Q: What is the target, and where does the binder sit?

A: It is a LysR substrate-binding domain-containing protein from Gammaproteobacteria, possibly just one domain of it. A 77-residue minibinder lies across several of its helices and the neighbouring loops and strands, a surface of hydrophobic patches bordered by charges. All structures and outcomes here are computed, with none measured in an experiment.

Q: These are the starting sequences.

Target: MSSIHPSRNELARKLEEVPLGLFAAPDYIERMGMPSSLAELKTHRCILFLIPSTGRALPWQLCEGGVDVDWMPEAALEVTDDPLGVVSLAESGLGICQAYDFIVAERIARGTLVEIMPETARAPARFFADLCPP

Binder: SEKLEFLGPELVENEDDNKITLEIEVRLGGEEIILTFTYDKDTKELTVTAKFPDDEEPVAFELSEESHYQFMDFPSR

Here is the predicted structure of the unmutated complex.
Amino acid sequence: MSSIHPSRNELARKLEEVPLGLFAAPDYIERMGMPSSLAELKTHRCILFLIPSTGRALPWQLCEGGVDVDWMPEAALEVTDDPLGVVSLAESGLGICQAYDFIVAERIARGTLVEIMPETARAPARFFADLCPP
Amino acid sequence: SEKLEFLGPELVENEDDNKITLEIEVRLGGEEIILTFTYDKDTKELTVTAKFPDDEEPVAFELSEESHYQFMDFPSR
């Protein structure tokens, strides 16, 4: 009946507040070390998805020293055909991925992924389409 | 203070094998809402719906292309 449920807007707004974190397998960290700065992160293998319509990777939206940054690695594994595989590749030890905590929570709990540089996590600035800016 | 609480993800595969579905129960303002993320392997489209307890049918979110990929790291294997 109604095309808009009142709680739908509040839910969408809250979802947009969820930070994206960085995650890698313990085996990857054992081999490559734990990065502790965005400068060090640039030397790591980062797993990026390329947007099909543009062929471009989304920058990682991070925070450093209280400042929001759009960050792009220098060395990346680029995934073109399976956006659902980025976390699986990270879990396999191939590099670092960016994801929401709720997507990887079970992997964190069982120890197949660990969070990297949690102080850099921030909510992205994007919105669900039905909550687009006025 | 009101906050969004995640009660745990659960992977559910569709029977026809063309879609991957993740259901996440969340709590907001005392309501337990089921978020369903569905990825169509043929069309490469992500759909997100929310089932509110007082509604008969779920409601769909419209996603930007960028949100589409930032929500999507389902276990696909």

Each trial changes the incumbent, the best binder so far. What does Q70M do in trial 1?

A: The modelled interface holds level. In the binder's helix, Q70 rests against target L20 and L58. Methionine keeps L20 and trades L58 for Q98 and F127, apparently an even exchange. The starting design remains the incumbent.

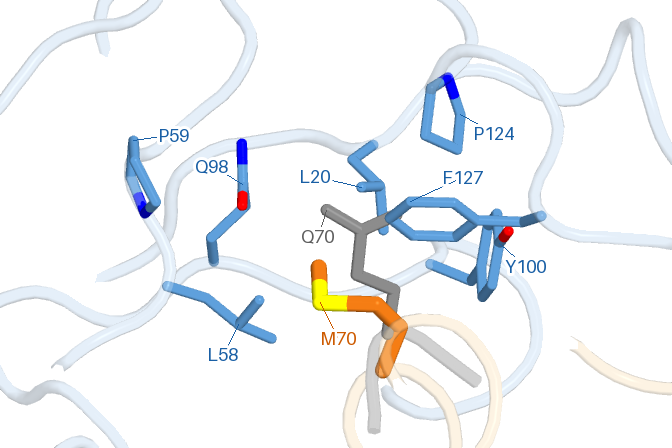
Q70M near target L20, L58, Q98 and F127, with the old side chain gray, the new one orange and target residues blue. In every panel, a dashed line is a polar contact in that particular model; the text follows the consensus of the predictions, so the two can differ.

Q: Trial 2 makes E62K. What happens?

A: There is no real difference, and E62 stays. This binder loop residue hydrogen-bonds backbone to backbone with target A129 and D130, and lysine retains the D130 link. Bonding through the main chain may explain why reversing the charge matters so little.

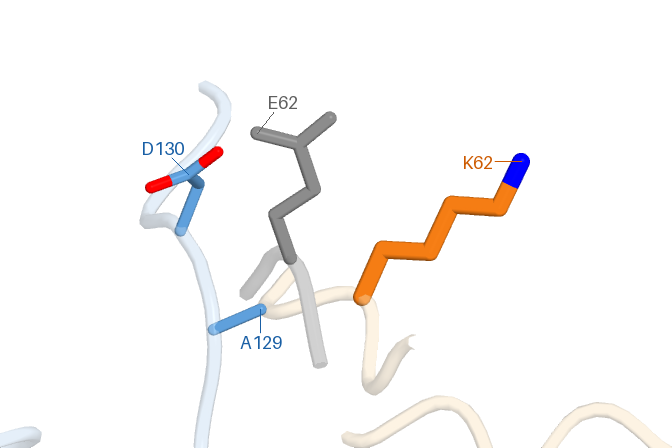
E62K beside target A129 and D130.

Q: And P75A in trial 3?

A: The modelled interface is about as good as before. In the binder's tail, proline touches target R107, whereas alanine touches L84. With nothing gained overall, proline stays.

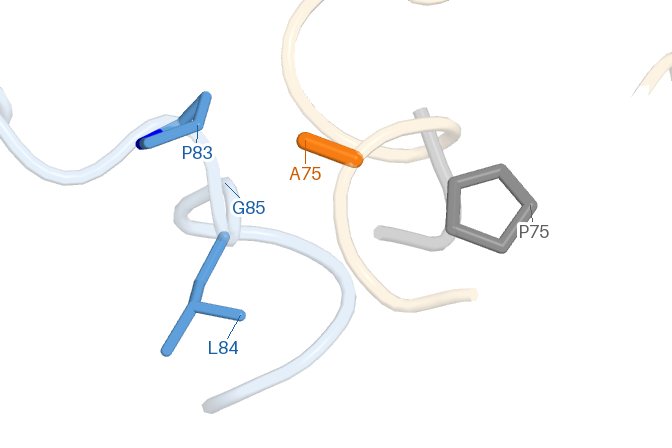
P75A near target P83, L84 and G85, with the old binder laid onto the new pose.

Q: What comes of D73M in trial 4?

A: The modelled interface improves, making this the incumbent. Just past the binder's helix, aspartate lay against target V86 and V87; methionine lies against F49 and V86. A nonpolar chain plausibly suits that greasy patch better than a charge. The pose also shifts, bringing binder L11 onto target L84 and binder K44 into a salt bridge with target D81, so the benefit may be spread out.

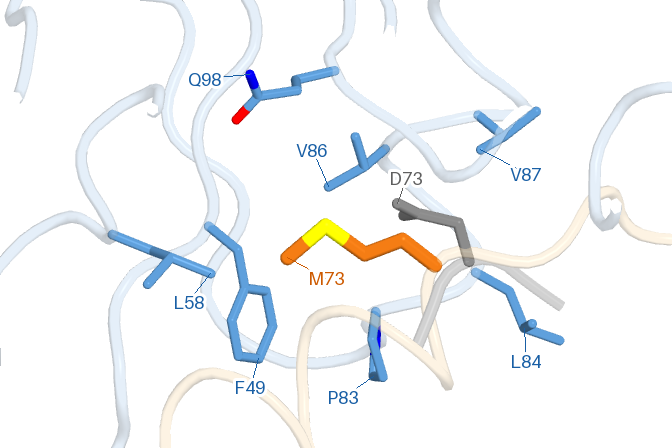
D73M among target F49, V86 and V87.

Q: How does P75I fare in trial 5?

A: The modelled interface deteriorates sharply, so proline is retained. It now sits against target V87 and R107, while isoleucine reaches L84 instead, and binder L11 loses its own contact with that residue. Since alanine was tolerated earlier, the bulky branched chain may be the difficulty in this setting.

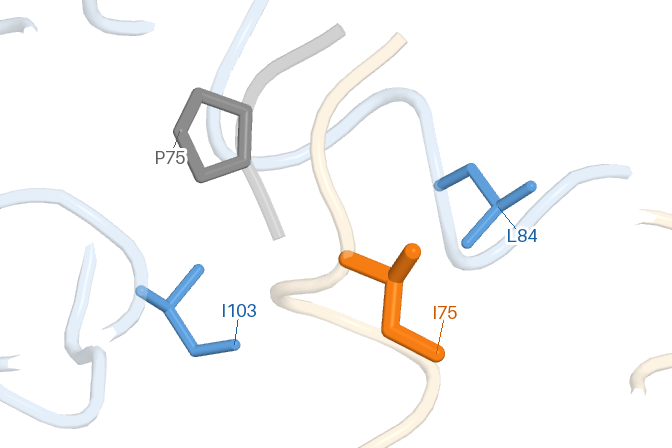
P75I near target L84 and I103, with the old binder laid onto the new pose.

Q: Trial 6 is K44I. What follows?

A: The modelled interface deteriorates, and the change is dropped. From a binder strand, lysine lies along target P52 and pairs with D81. Isoleucine cannot form that salt bridge and only grazes P52, which probably accounts for the loss.

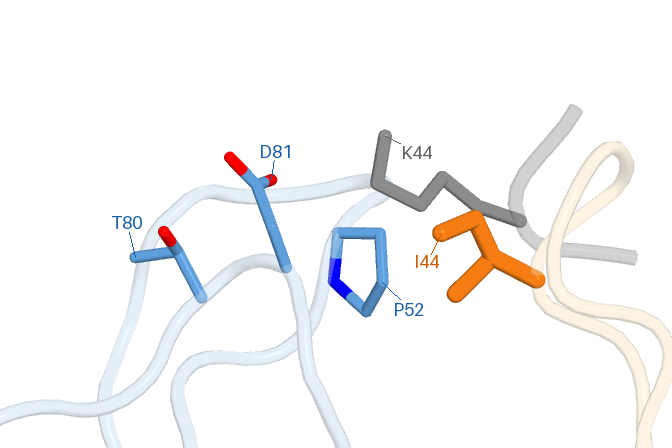
K44I beside target P52 and D81.

Q: What about S67T in trial 7?

A: This improves the modelled interface and is carried forward. Since the pose shifted, the serine in the binder's helix has hardly reached target E16 or Y100. Threonine both hydrogen-bonds to E16 and nestles against it, suggesting that the added methyl helps seat the hydroxyl.

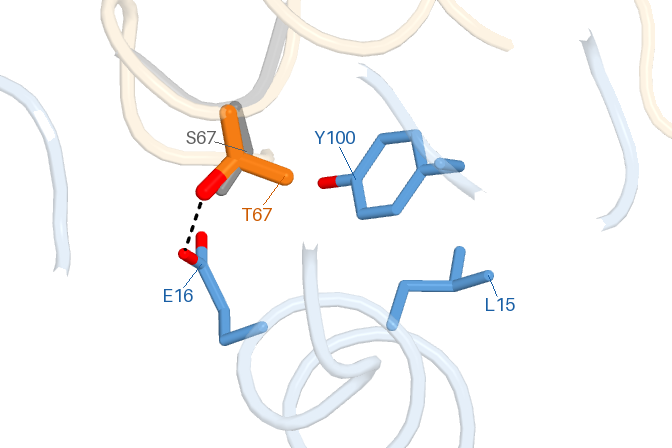
S67T near target L15, E16 and Y100.

Q: Trial 8 combines F74G and P75I. With what result?

A: The modelled interface comes out roughly even, and neither is adopted. In the binder's tail, glycine gives up phenylalanine's contact with target I103 but makes a backbone hydrogen bond to R107. Isoleucine again leaves V87 and R107 for L84. A flexible neighbour may accommodate the isoleucine, although the incumbent has also changed since trial 5.

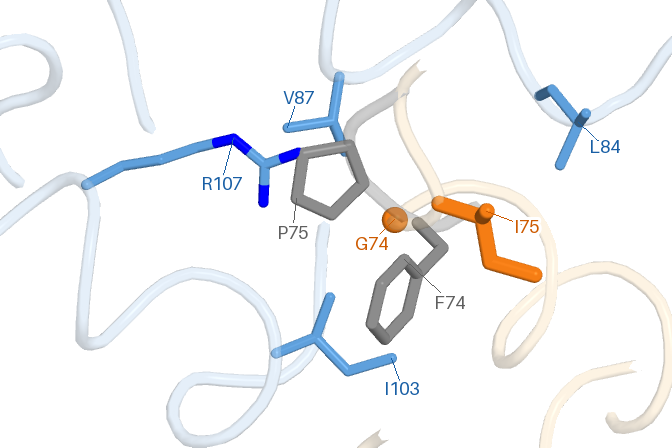
F74G and P75I among target L84, V87, I103 and R107.

Q: And V59G with F61L in trial 9?

A: Together they improve the modelled interface, and both join the incumbent. In this binder loop, glycine largely relinquishes valine's contact with target R8. Leucine keeps phenylalanine's contacts with target R8, L11 and A12, but not L15. Meanwhile binder I33 and F52 gain target L11, and binder A50 forms a backbone hydrogen bond to R8. Smaller side chains may let the binder settle against this helix, but neither change can be credited separately.

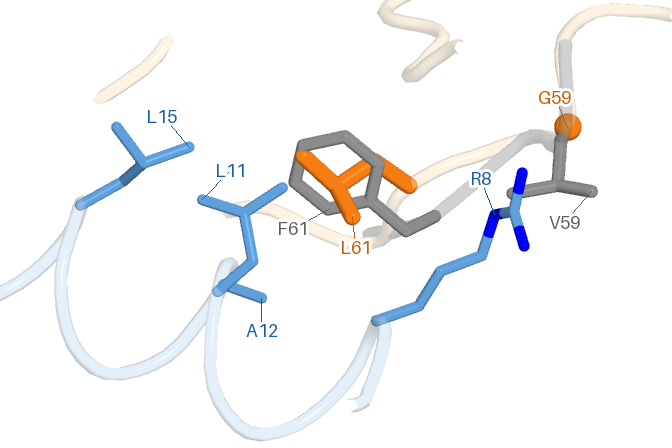
V59G and F61L beside target R8, L11, A12 and L15.

Q: What does Q70S do in trial 10?

A: It leaves the modelled interface much the same and is not kept. Binder Q70 now touches target L20 and Y100 and hydrogen-bonds to the backbone of Q98. Serine retains only Y100, so the other contacts seem dispensable.

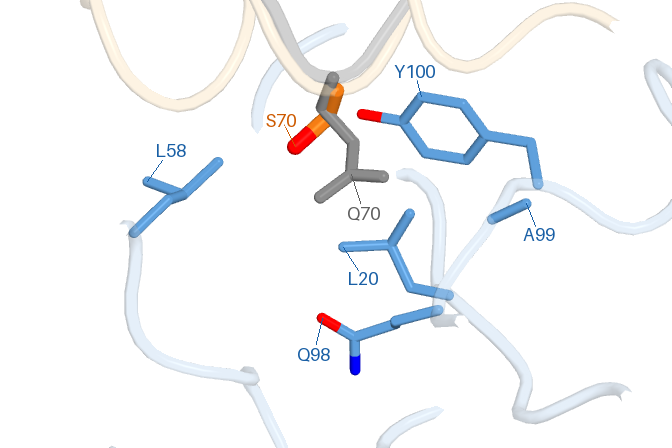
Q70S near target L20, Q98 and Y100.

Q: Trial 11 pairs E2L with Y69I. How does that go?

A: The modelled interface deteriorates greatly, and both are discarded. Near the binder's start, leucine removes a like-charge approach to target E10 and touches K14, E17 and V18, though neighbouring binder L4 and F6 lose some contacts. In the binder's helix, tyrosine covers target F49, I51 and P52, while isoleucine swaps P52 for L58. Either change could be responsible.

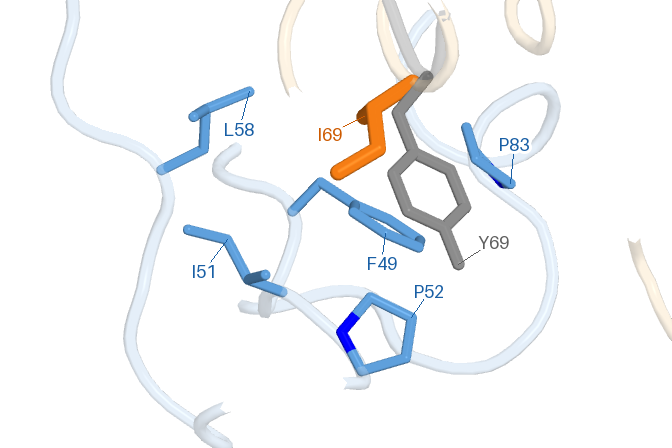
Y69I among target F49, I51, P52 and L58.

Q: And Q70Y in trial 12?

A: The modelled interface neither gains nor loses appreciably, so glutamine stays. Tyrosine keeps target L20 and Y100, adds L58 and Q61, and hydrogen-bonds to the backbone of P59 instead of Q98. Extra contact here brings no evident reward.

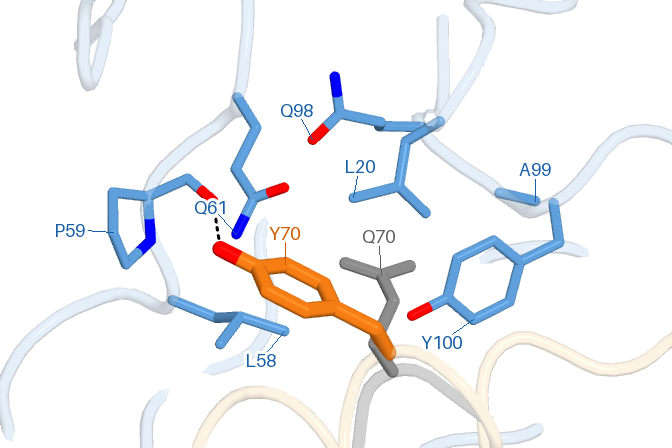
Q70Y among target L20, L58, P59, Q61, Q98 and Y100.

Q: Trial 13 makes F74G alone. What happens?

A: The modelled interface deteriorates, and F74 remains. Its ring rests on target I103, whereas glycine scarcely reaches V87, I103 or R107. The backbone bond to R107 from trial 8 is absent, so perhaps nothing compensates for the missing ring.

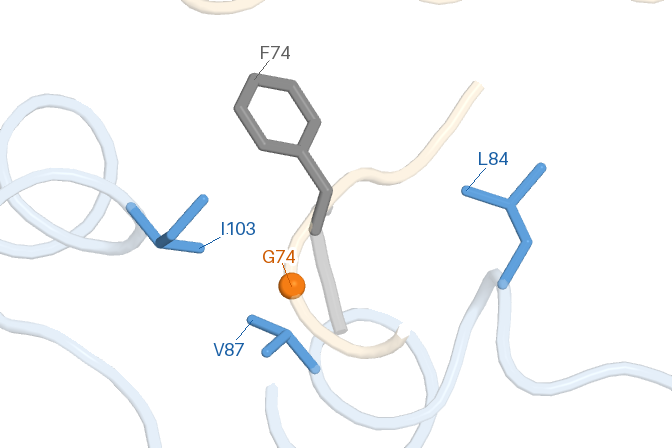
F74G near target L84, V87 and I103.

Q: What about Y69I with Q70Y in trial 14?

A: A large deterioration of the modelled interface rules the pair out. Binder I69 touches target I51 and L58 but loses F49 and P52. Binder Y70 sits much as in trial 12, adding target P124 and a hydrogen bond to Q61. Because Q70Y alone was neutral on this incumbent, Y69I is the likely cause: a short branched chain probably cannot cover the patch as a flat ring does.

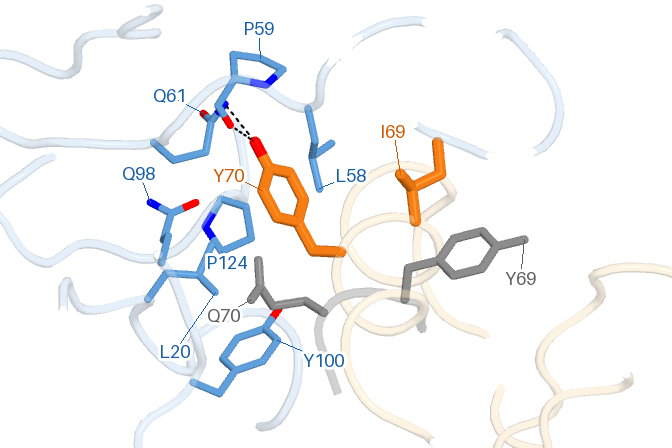
Y69I and Q70Y near target L20, L58, P59, Q61, Y100 and P124.

Q: How does A60P fare in trial 15?

A: The modelled interface is essentially unchanged, and alanine stays. Either residue in this binder loop merely brushes target R8, so little seems to be at stake.

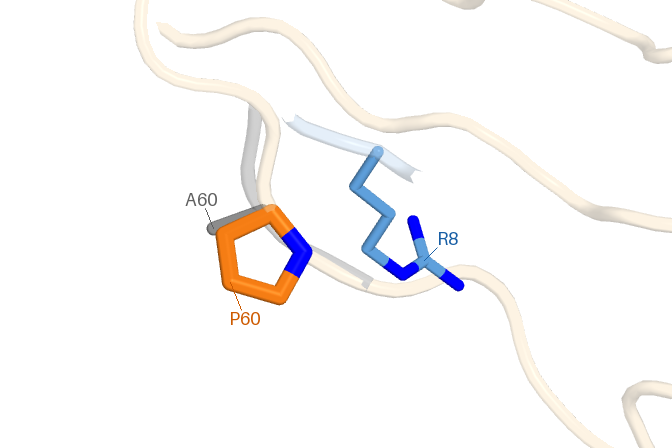
A60P near target R8.

Q: Trial 16 joins P75I and S76R. What results?

A: The modelled interface deteriorates steeply, leaving the incumbent in place. Isoleucine once more trades target V87 and R107 for L84. Next along the binder's tail, serine touched target L84 and hydrogen-bonded to S88 and, through its backbone, R107. Arginine loses these and brings positive charge close to target R107 and R110. Repulsion is plausible, but P75I was costly alone, so the blame cannot be divided.

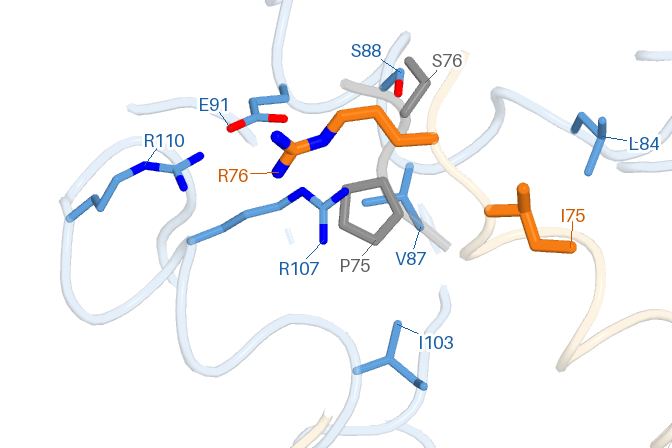
P75I and S76R among target L84, V87, S88, R107 and R110.

Q: And E2S with F71I in trial 17?

A: Here the modelled interface deteriorates markedly, and neither is kept. Binder S2 replaces the like-charge approach to target E10 with a backbone hydrogen bond to K14. In the binder's helix, F71 spans target L15, Y100 and F102, while isoleucine reaches only Y100. The lost aromatic packing is a reasonable suspect, though it is not tested alone.

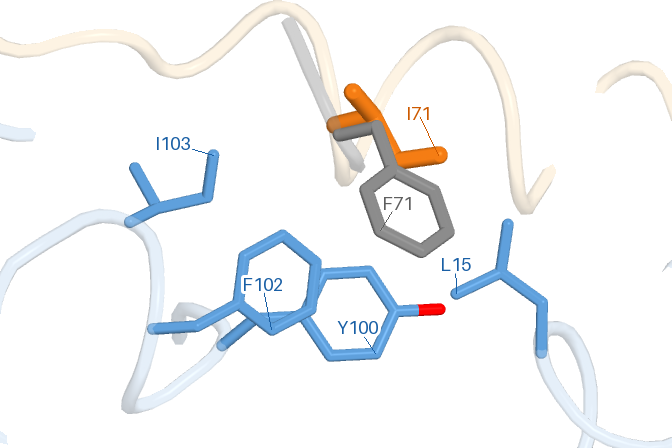
F71I among target L15, Y100 and F102.

Q: What does Y39F do in trial 18?

A: The modelled interface holds steady, and tyrosine is retained. On a binder strand, Y39 leans on target P83 and hydrogen-bonds to the backbone of D81. Phenylalanine keeps only P83, implying that the hydroxyl adds little.

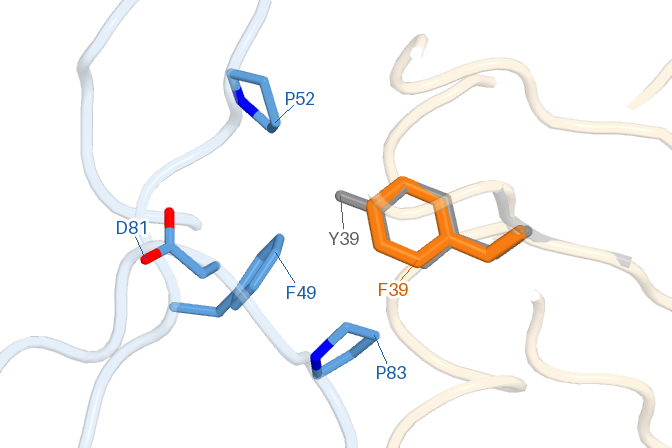
Y39F beside target D81 and P83.

Q: And Y39L in trial 19?

A: The modelled interface deteriorates heavily, so the change is rejected. Leucine touches target L84 in place of P83 and D81, and the salt bridges from binder K41 to target D82 and binder K44 to target D81 disappear. Given phenylalanine's result, the ring seems to be what holds this region in position.

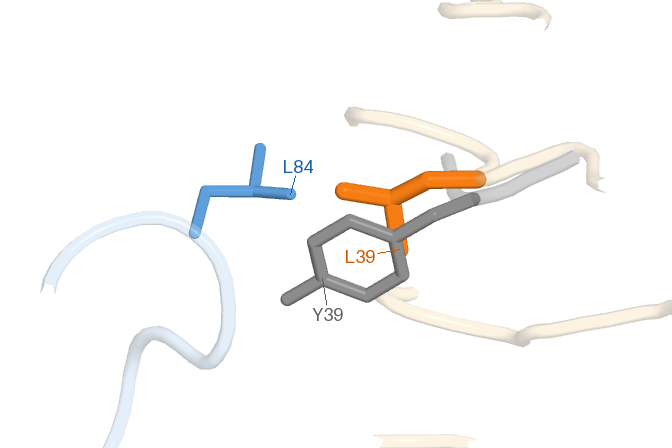
Y39L near target L84, with the old binder laid onto the new pose.

Q: Which design is best overall?

A: The incumbent from trial 9, carrying V59G, F61L, S67T and D73M. Its modelled interface is greatly improved over the start and is predicted with confidence.

Final binder: SEKLEFLGPELVENEDDNKITLEIEVRLGGEEIILTFTYDKDTKELTVTAKFPDDEEPGALELSEETHYQFMMFPSR

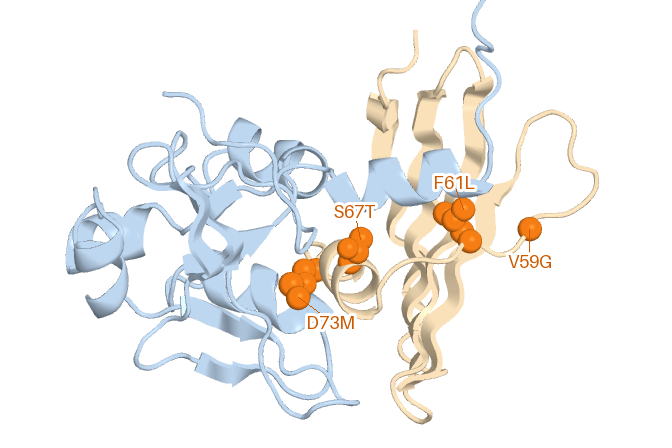
The final complex, with the target pale blue, the binder pale orange and side chains that differ from the start as orange spheres.

Q: What does this target want from a binder?

A: The predictions favor aromatic rings at binder position 39 against target P83, at 69 over F49, I51 and P52, at 74 on I103 and, less certainly, at 71 across L15, Y100 and F102. They favor methionine at 73 by target F49 and V86, lysine at 44 for D81, threonine at 67 for E16, and glycine 59 with leucine 61 beside the R8 helix. Binder positions 60, 62 and 70 tolerate the alternatives tried.

They disfavor replacing those rings with smaller aliphatic residues or glycine, removing the charge at binder 44, and putting isoleucine at 75 while F74 remains. Arginine at 76, near target R107 and R110, is also suspect.